# Designing a minibinder against a MerR-type HTH protein

Arginine is an awkward partner: its flexible hydrocarbon stem can be covered, but its charged tip needs water or hydrogen-bond acceptors. This site, on an HTH merR-type domain-containing protein from unclassified Lentisphaerota, mixed several arginines with nonpolar side chains.

Target sequence: MYNIETLAKLAGISRRAVRFYIQRGLLSPPEGQARGAYYTEKHLERLKEILKLSGQGVPLQKMNSVLDGGLKIKEEGAVYRVDGGVRKSRWERVEILKGVELHFYPNLLDEDDLSKIKNFISKIAGEKD

Starting 63-residue binder: SSEFEAYDREVNRLMSLALEAARAGNKELGREYFDEFAVLTNYYLSIDDEQERFAEEFRRALA

Predicted starting complex, target first:
């Protein structure tokens, strides 16, 4: 179990570089939550593979295909933004990101659904560069 | 990689410009640079001591 500082030190890179690889979808996000977030040996192994390919001149865009054996798991399915209409009813309200809220009928979305939506929104924000 | 190096330069550029604008009293320009930094780095979704120290310094400069 590593914090980000230890992971970065073991890989010989900066913490910013570790976060960059997470943002670009090459390295999984940390396990746990917030201040209890941690990294595993799988993160370290993946990071070493990324750095090896980087040293060989492999573009970031191609690294997932190389490492995952050509599996195309980065293409999203039909993931749609859930629109709430104006209704006289009970609502669940979740702030997914600062300034972004979802309003939906009770029990319409579970935690797994919300995680997928949050990941999709985060992915879009990271890809707009 | 060169892609990370370009990212690293842009993050540093945005942090510097946000602080410079805020310290010069140009609050709107400072916030524009901070917002670009926040989007580029996913600031609101991450926990990073360096980013929080910068954000605190920026907020202090806006006051």
């Amino acid at each position: 179990m590593y914090n980000i500082e230890t992971l970065a030190k073991l890989a010989g890179i900066s913490r910013r570089a570790v976060r960059f690889y997470i943002q670009r979808g090459l390295l999984s996000p940390p396990e746990g939550q917030a201040r209890g977030a941690y990294y595993t040996e799988k993160h370290l192994e993946r990071l070493k593979e990324i750095l090896k390919l980087s040293g060989q001149g492999v573009p970031l865009q191609k690294m997932n295909s190389v490492l995952d054996g050509g599996l195309k798991i980065k293409e999203e399915g039909a993931v749609y933004r859930v629109d709430g209409g104006v209704r006289k009813s009970r609502w669940e309200r979740v702030e997914i990101l600062k300034g972004v809220e979802l309003h939906f009928y009770p029990n319409l979305l579970d935690e797994d659904d919300l995680s997928k939506i949050k990941n999709f929104i985060s992915k879009i924000a990271g890809e707009k560069d | 990689s060169s892609e990370f190096e370009a990212y690293d330069r842009e993050v540093n550029r945005l942090m510097s410009l946000a602080l410079e604008a805020a310290r010069a009293g140009n609050k709107e320009l400072g916030r524009e640079y901070f917002d670009e930094f926040a989007v580029l780095t996913n600031y609101y979704l991450s926990i990073d001591d360096e980013q929080e120290r910068f954000a605190e310094e920026f907020r202090r400069a806006l006051a």

Binding was never measured, and all structures and effects described here came from a structure prediction model.

Initially, binder Phe4 and Tyr7 in helix 1 lay against target Arg16 and Phe20. Binder Asp8 and Glu50 paired with target Arg16, and binder Asp48 with target Arg19. Each mutant was made from and compared with the parent, the best design up to that point.

## V11A+L45M+D48T+E50N

Predicted affinity fell sharply with V11A+L45M+D48T+E50N, and no reliable pose emerged. The changes neutralized the acids paired with target Arg19 and Arg16 and shortened binder Val11, which had rested on the latter. Lost charge pairing was a plausible cause; binder Leu45 had made no steady contact.

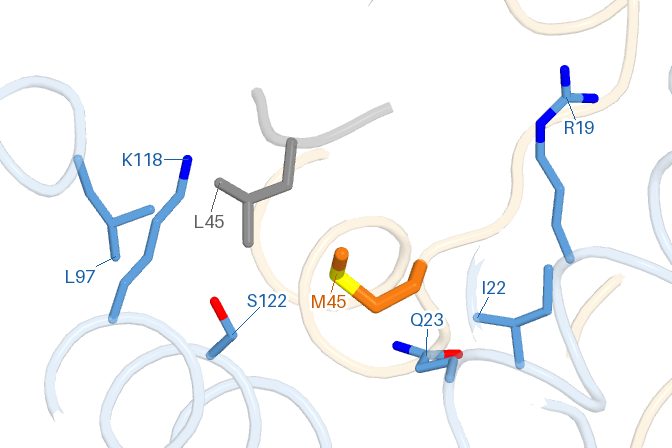
L45M overlaid on the parent's pose near target Arg19, Ile22 and Gln23, with the old side chain gray, the new one orange and target residues blue. These views use one predicted model apiece and draw its polar contacts as dashes; the discussion ignores those that don't recur across predictions.

## D8N+V11W+S46G

D8N+V11W+S46G improved predicted binding and became the parent. Binder Asn8 kept a hydrogen bond to target Arg16 without the salt bridge. Binder Trp11 reached both target Arg16 and Arg19, where valine had touched only the first, and binder Gly46 gained a backbone hydrogen bond to the second. A broad indole suits arginine's flat face, although the pose shifted and no change could be credited alone.

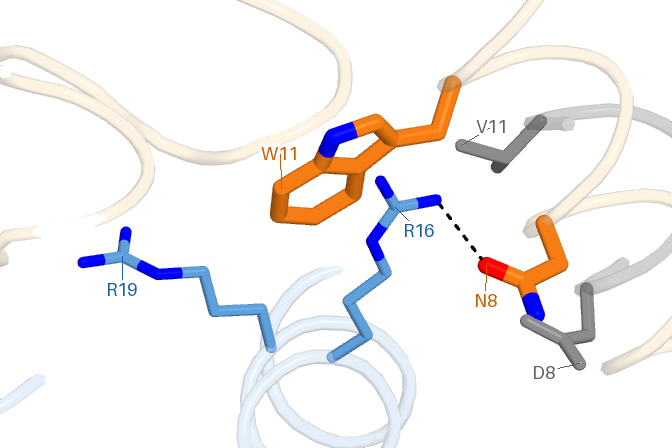
V11W and D8N with target Arg16 and Arg19.

## N12Y+D48V

N12Y+D48V was predicted to be strongly deleterious. Binder Asn12 had hydrogen-bonded to target Arg16, while binder Asp48 had touched target Ile4 and paired with target Arg19. Valine cannot form that salt bridge, perhaps one reason the mutant could not be placed confidently.

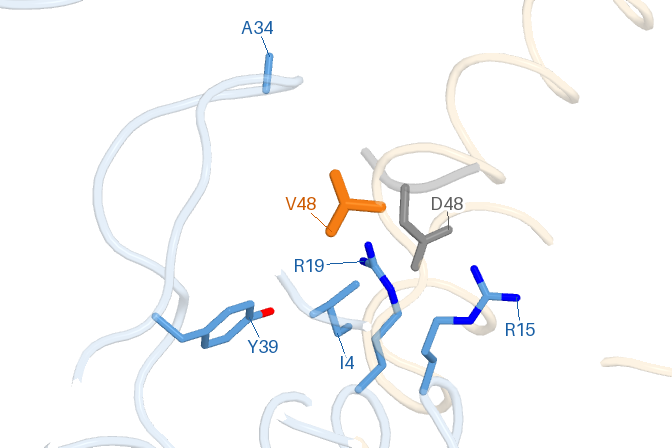
D48V overlaid on the parent's pose near target Ile4, Arg15 and Arg19.

## N8Q+N42D

With N8Q+N42D, predicted affinity decreased greatly and the pose became uncertain. Glutamine lengthened the amide that had bonded to target Arg16, and aspartate added charge where the binder loop had grazed target Arg19, Ile22 and Gln23. These contacts did not readily explain so large a loss.

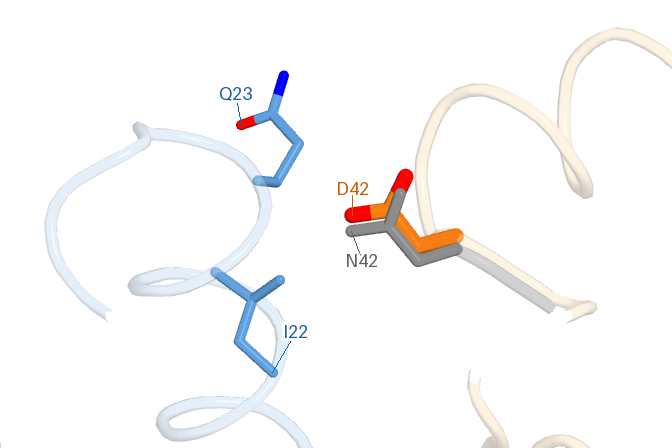
N42D overlaid on the parent's pose beside target Ile22 and Gln23.

## N8E+W11V+L45I+G46S

N8E+W11V+L45I+G46S reduced predicted binding. Binder Glu8 touched target Arg16 without the former hydrogen bond, and valine gave up most of tryptophan's arginine packing. Those losses apparently outweighed gains in the loop, where binder Ile45 met target Pro30 and bonded backbone to backbone with target Ala34. Binder Ser46 retained the backbone bond to target Arg19.

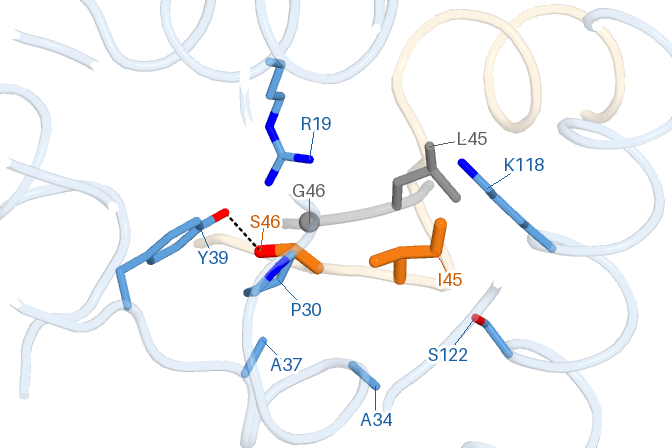
L45I and G46S with target Arg19, Pro30 and Ala34.

## E3F+F4L+Q51G

Predicted affinity fell steeply for E3F+F4L+Q51G, which gave no dependable complex. The changes removed binder Glu3's salt bridge to target Arg24, binder Phe4's ring against target Arg16, Ala17 and Phe20, and binder Gln51's side chain at target Arg19. Glycine may also have weakened helix 3.

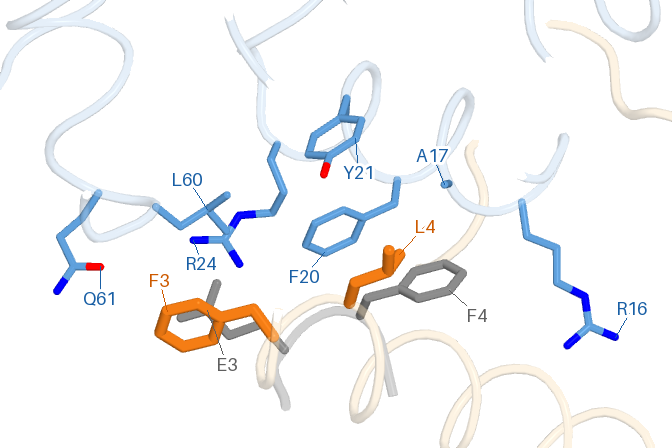
E3F and F4L with target Arg16, Phe20, Arg24 and Leu60.

## Q51I+E52D

Predicted affinity rose with Q51I+E52D, and both changes were carried forward. In helix 3, binder Ile51 lay against target Arg19 without glutamine's hydrogen bond, while binder Asp52 lost glutamate's salt bridge to target Arg35. Nonpolar cover for the arginine stem may have helped, but the contacts alone did not explain the gain.

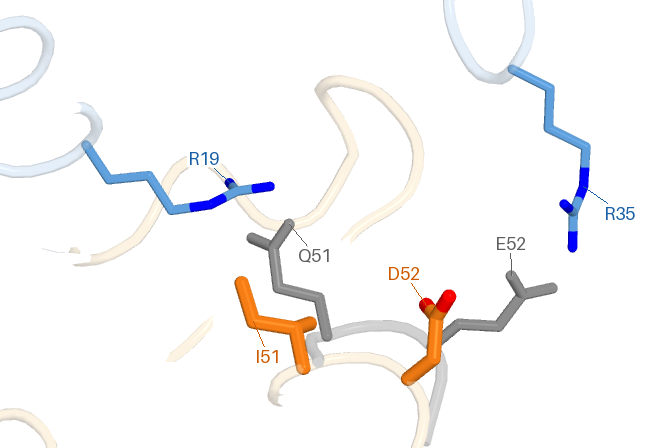
Q51I and E52D with target Arg19 and Arg35.

## W11V+L45D

W11V+L45D greatly reduced predicted binding and left the pose unresolved. It withdrew the indole from target Arg16 and Arg19 and put a charge where binder Leu45 had touched target Pro30. Earlier binders with Val11 had still docked, so suspicion fell on the aspartate or the combination.

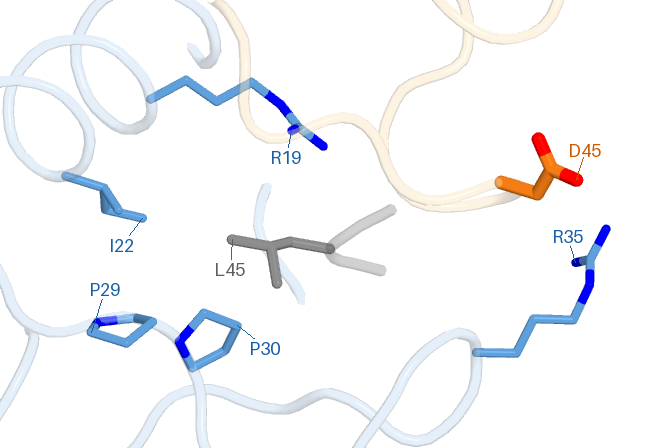
L45D overlaid on the parent's pose near target Arg19 and Pro30.

## N12D+F37W+L40H+L45P

N12D+F37W+L40H+L45P was predicted to be beneficial and became the parent. Binder Asp12 turned a hydrogen bond with target Arg16 into a salt bridge. Binder Pro45 traded leucine's contacts with target Arg19 and Pro30 for packing against target Ala34 and Tyr80 and a backbone bond to target Arg35. Like their predecessors, binder Trp37 and His40 made little or no contact.

The pose shifted, bringing binder Phe34 onto target Val82 and binder Asp35 to target Arg81, and separating binder Asp49 from the like charge of target Glu5. Binder Glu50 lost its bridge to target Arg16. Proline may have stiffened the loop in a useful shape, though its effect was not isolated.

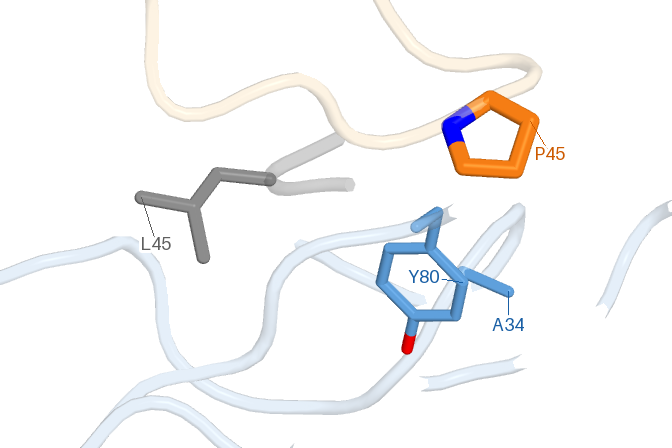
L45P with target Ala34 and Tyr80, the old binder overlaid on the new pose.

## D12A+P45L+D49V+E50R

A large decrease in predicted affinity followed D12A+P45L+D49V+E50R, with no trustworthy pose. Besides undoing the proline, the changes removed the acids paired with target Arg16 and Arg15. Binder Arg50 also put positive charge where glutamate had touched target Arg15, probably adding repulsion.

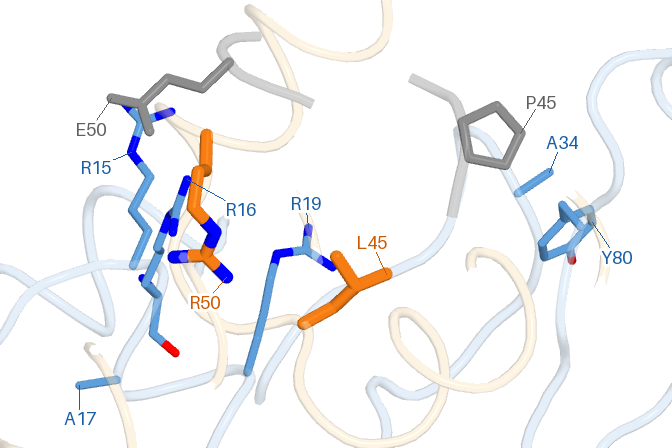
P45L and E50R overlaid on the parent's pose near target Arg15, Ala34 and Tyr80.

## Y44H+D49E

Predicted binding was much reduced by Y44H+D49E. Binder His44 still touched target Pro30 and Ala37 but lost tyrosine's contacts with target Ala78 and Tyr80, including a hydrogen bond to the alanine's backbone. Binder Glu49 kept the charge yet lost the bridge to target Arg15, suggesting that geometry mattered at both positions.

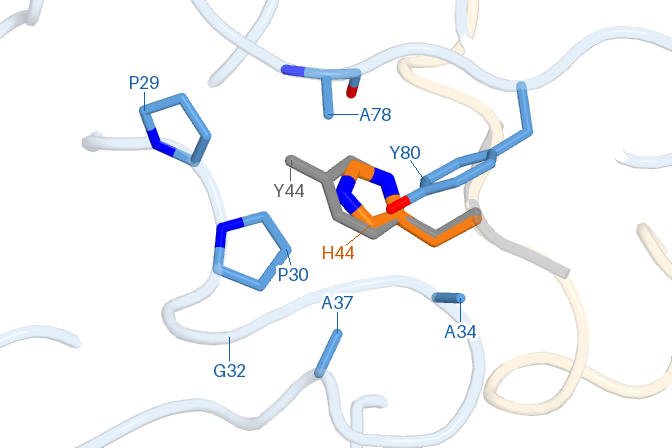
Y44H with target Pro30, Ala37, Ala78 and Tyr80.

## E3Y+T41D+Y44F

E3Y+T41D+Y44F was predicted to be highly deleterious, and its placement was uncertain. It removed the carboxylate that had engaged target Arg24 and Gln61, and the hydroxyl suited to bonding with target Ala78. Binder Thr41 had made a backbone bond to target Arg19, so aspartate's effect there was harder to judge.

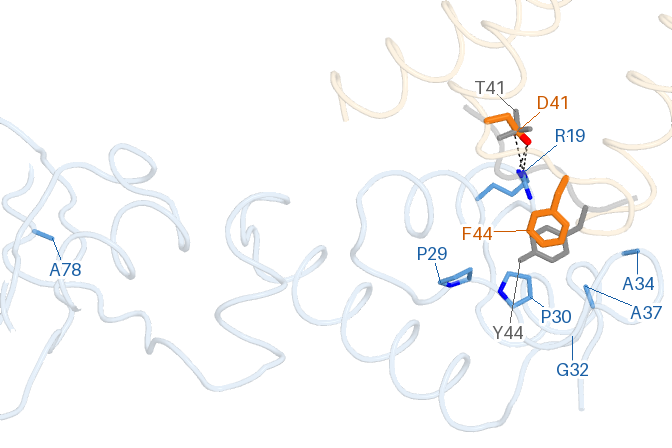
Y44F and T41D with target Arg19, Pro30 and Ala78.

## E3D+D35Y+H40F

For E3D+D35Y+H40F, predicted affinity fell markedly. In a shifted pose, binder Asp3 kept only target Phe20, apparently too short to reach target Arg24, Leu60 and Gln61. Binder Tyr35 lost the salt bridge to target Arg81, while binder Phe40, like histidine, merely brushed target Gln23.

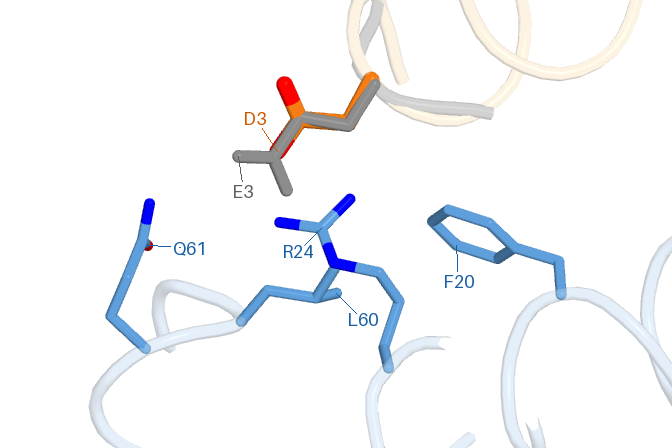
E3D with target Phe20, Arg24, Leu60 and Gln61, the old binder overlaid on the new pose.

## F4D+D35Q+A38I+G46Q

F4D+D35Q+A38I+G46Q sharply decreased predicted affinity and yielded no convincing complex. Aspartate probably could not replace binder Phe4's packing against target Ala17 and Phe20, and glutamine neutralized the partner of target Arg81. Binder Ala38 and Gly46, previously in marginal contact, both gained bulk.

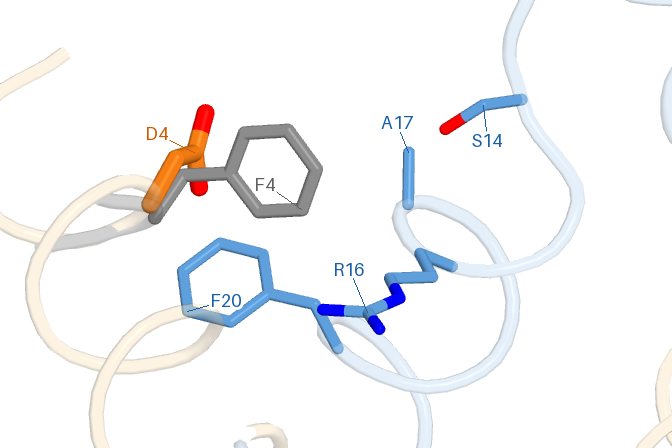
F4D overlaid on the parent's pose near target Arg16, Ala17 and Phe20.

## F34L+N42W+R59A

Predicted binding was reduced with F34L+N42W+R59A. Binder Leu34 stayed on target Val82, but binder Ala59 no longer reached it. Binder Trp42 kept asparagine's contacts and added target Pro29. Contacts elsewhere with target Ala78 and Arg81 disappeared, suggesting a poorer fit along the target's strands.

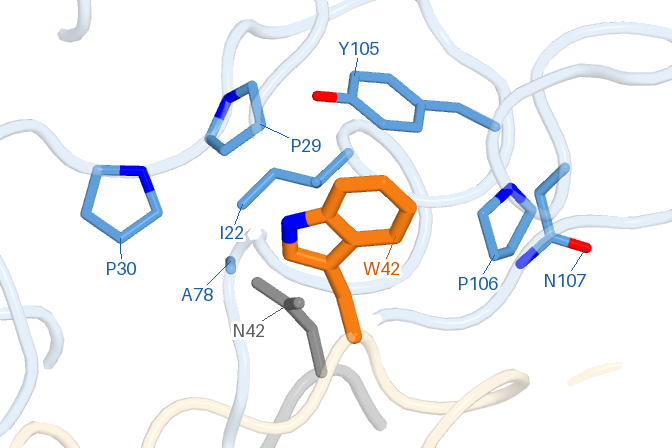
N42W with target Ile22, Pro29 and Ala78.

## N8F+F34M+D49Q

N8F+F34M+D49Q was predicted to be severely deleterious, with no reliable docking. Phenylalanine could not reproduce binder Asn8's hydrogen bond to target Arg16, nor glutamine the salt bridge to target Arg15. Either loss may have mattered, as may replacing the ring on target Val82 with flexible methionine.

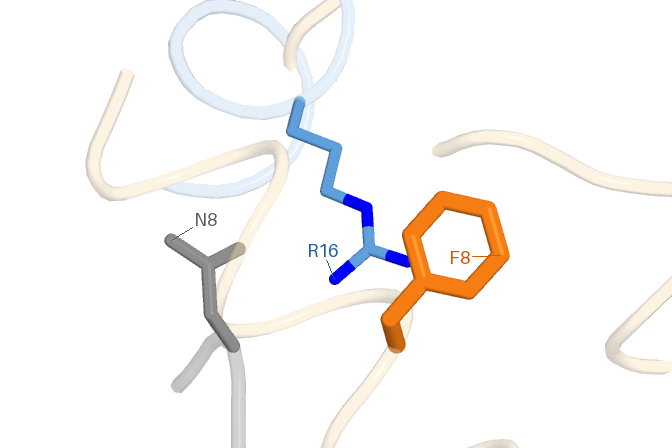
N8F overlaid on the parent's pose beside target Arg16.

## Y43F+I51A

Predicted affinity fell far below the parent's with Y43F+I51A. Binder Phe43 still touched target Tyr80 but lost their backbone hydrogen bond, and binder Ala51 no longer reached target Arg19. Binder Tyr44 and Pro45 lost contacts too, so the changes may have unsettled the loop.

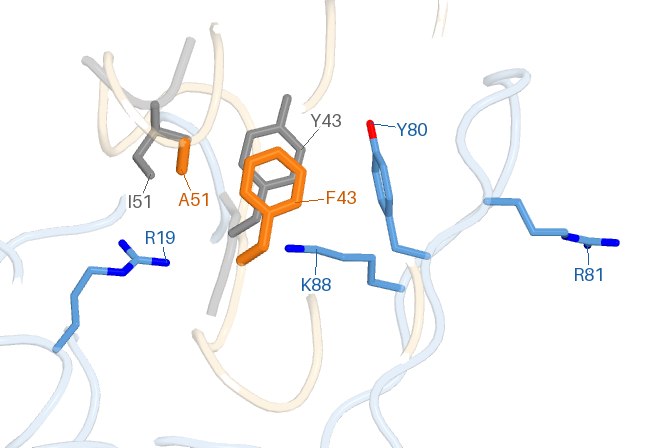
Y43F and I51A with target Arg19 and Tyr80.

## E3D+Y7K

E3D+Y7K strongly reduced predicted binding and left no clear pose. The acid paired with target Arg24 was shortened again, and lysine replaced a ring that had lain against target Arg19, Phe20 and Gln23. A positive charge probably suited that basic surface poorly.

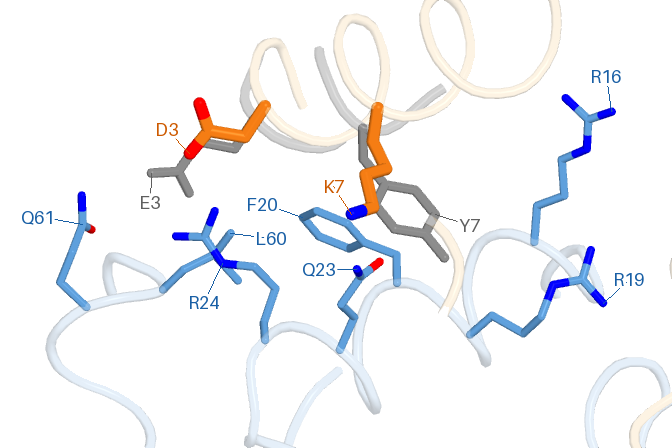
E3D and Y7K with target Arg19, Phe20, Gln23 and Arg24.

## F4M+I47M+D49W

With F4M+I47M+D49W, predicted affinity decreased steeply and the model could not settle the complex. Methionines replaced the ring on target Phe20 and the branched side chain on target Arg35 and Ala37. Tryptophan removed the acid paired with target Arg15, so both shape and charge may have contributed.

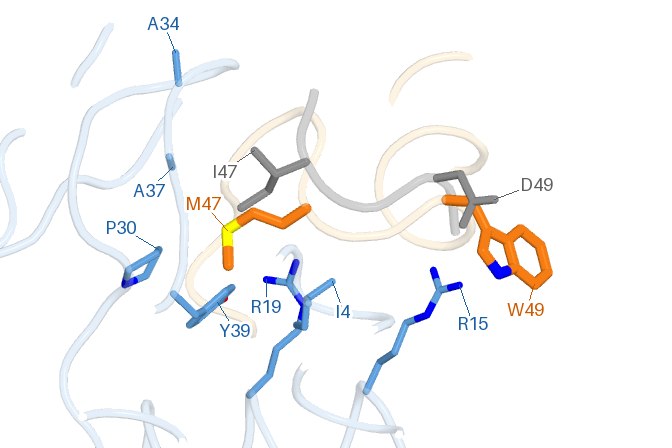
I47M and D49W overlaid on the parent's pose near target Arg15, Ala34 and Ala37.

## D8N+V11W+N12D+F37W+L40H+L45P+S46G+Q51I+E52D

The best design combined these nine changes, and its predicted binding was far better than that of the start, with a confidently modelled interface.

Final sequence: SSEFEAYNREWDRLMSLALEAARAGNKELGREYFDEWAVHTNYYPGIDDEIDRFAEEFRRALA

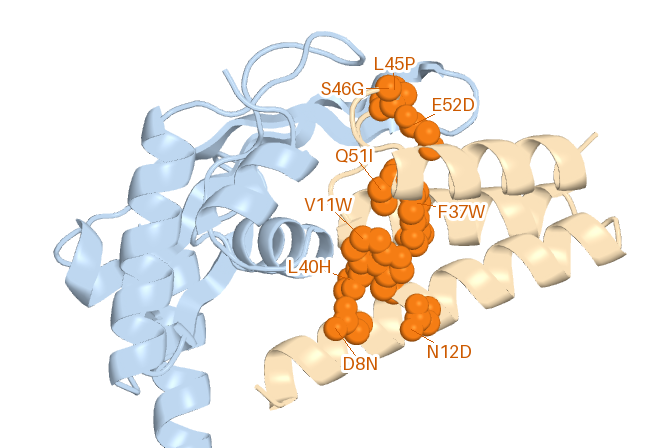
The final complex, with the target pale blue, the binder pale orange and side chains that differ from the start as orange spheres.

## What the target wanted from a binder

Because changes always came in groups, preferences at single positions remained inferences. On binder helix 1, the predictions favored aromatic Phe4, Tyr7 and Trp11 over target Arg16, Arg19 and Phe20, with a small amide at binder position 8. They also favored acids of suitable length: binder Glu3, Asp12, Asp35, Asp48 and Asp49 met target Arg24, Arg16, Arg81, Arg19 and Arg15, respectively.

In the binder loop, the predictions favored Tyr43, Tyr44, Pro45 and Ile47, which together supplied packing and hydrogen bonds to the target's backbone. Nonpolar binder Ile51 covered target Arg19, while binder Phe34, Phe58 and Arg59 gathered around target Val82.

The predictions argued against removing those paired acids, shrinking interface rings, or putting charge at binder positions 4, 7 and 45. Even conservative swaps such as E3D and D49E appeared only in mutants with much lower predicted affinity.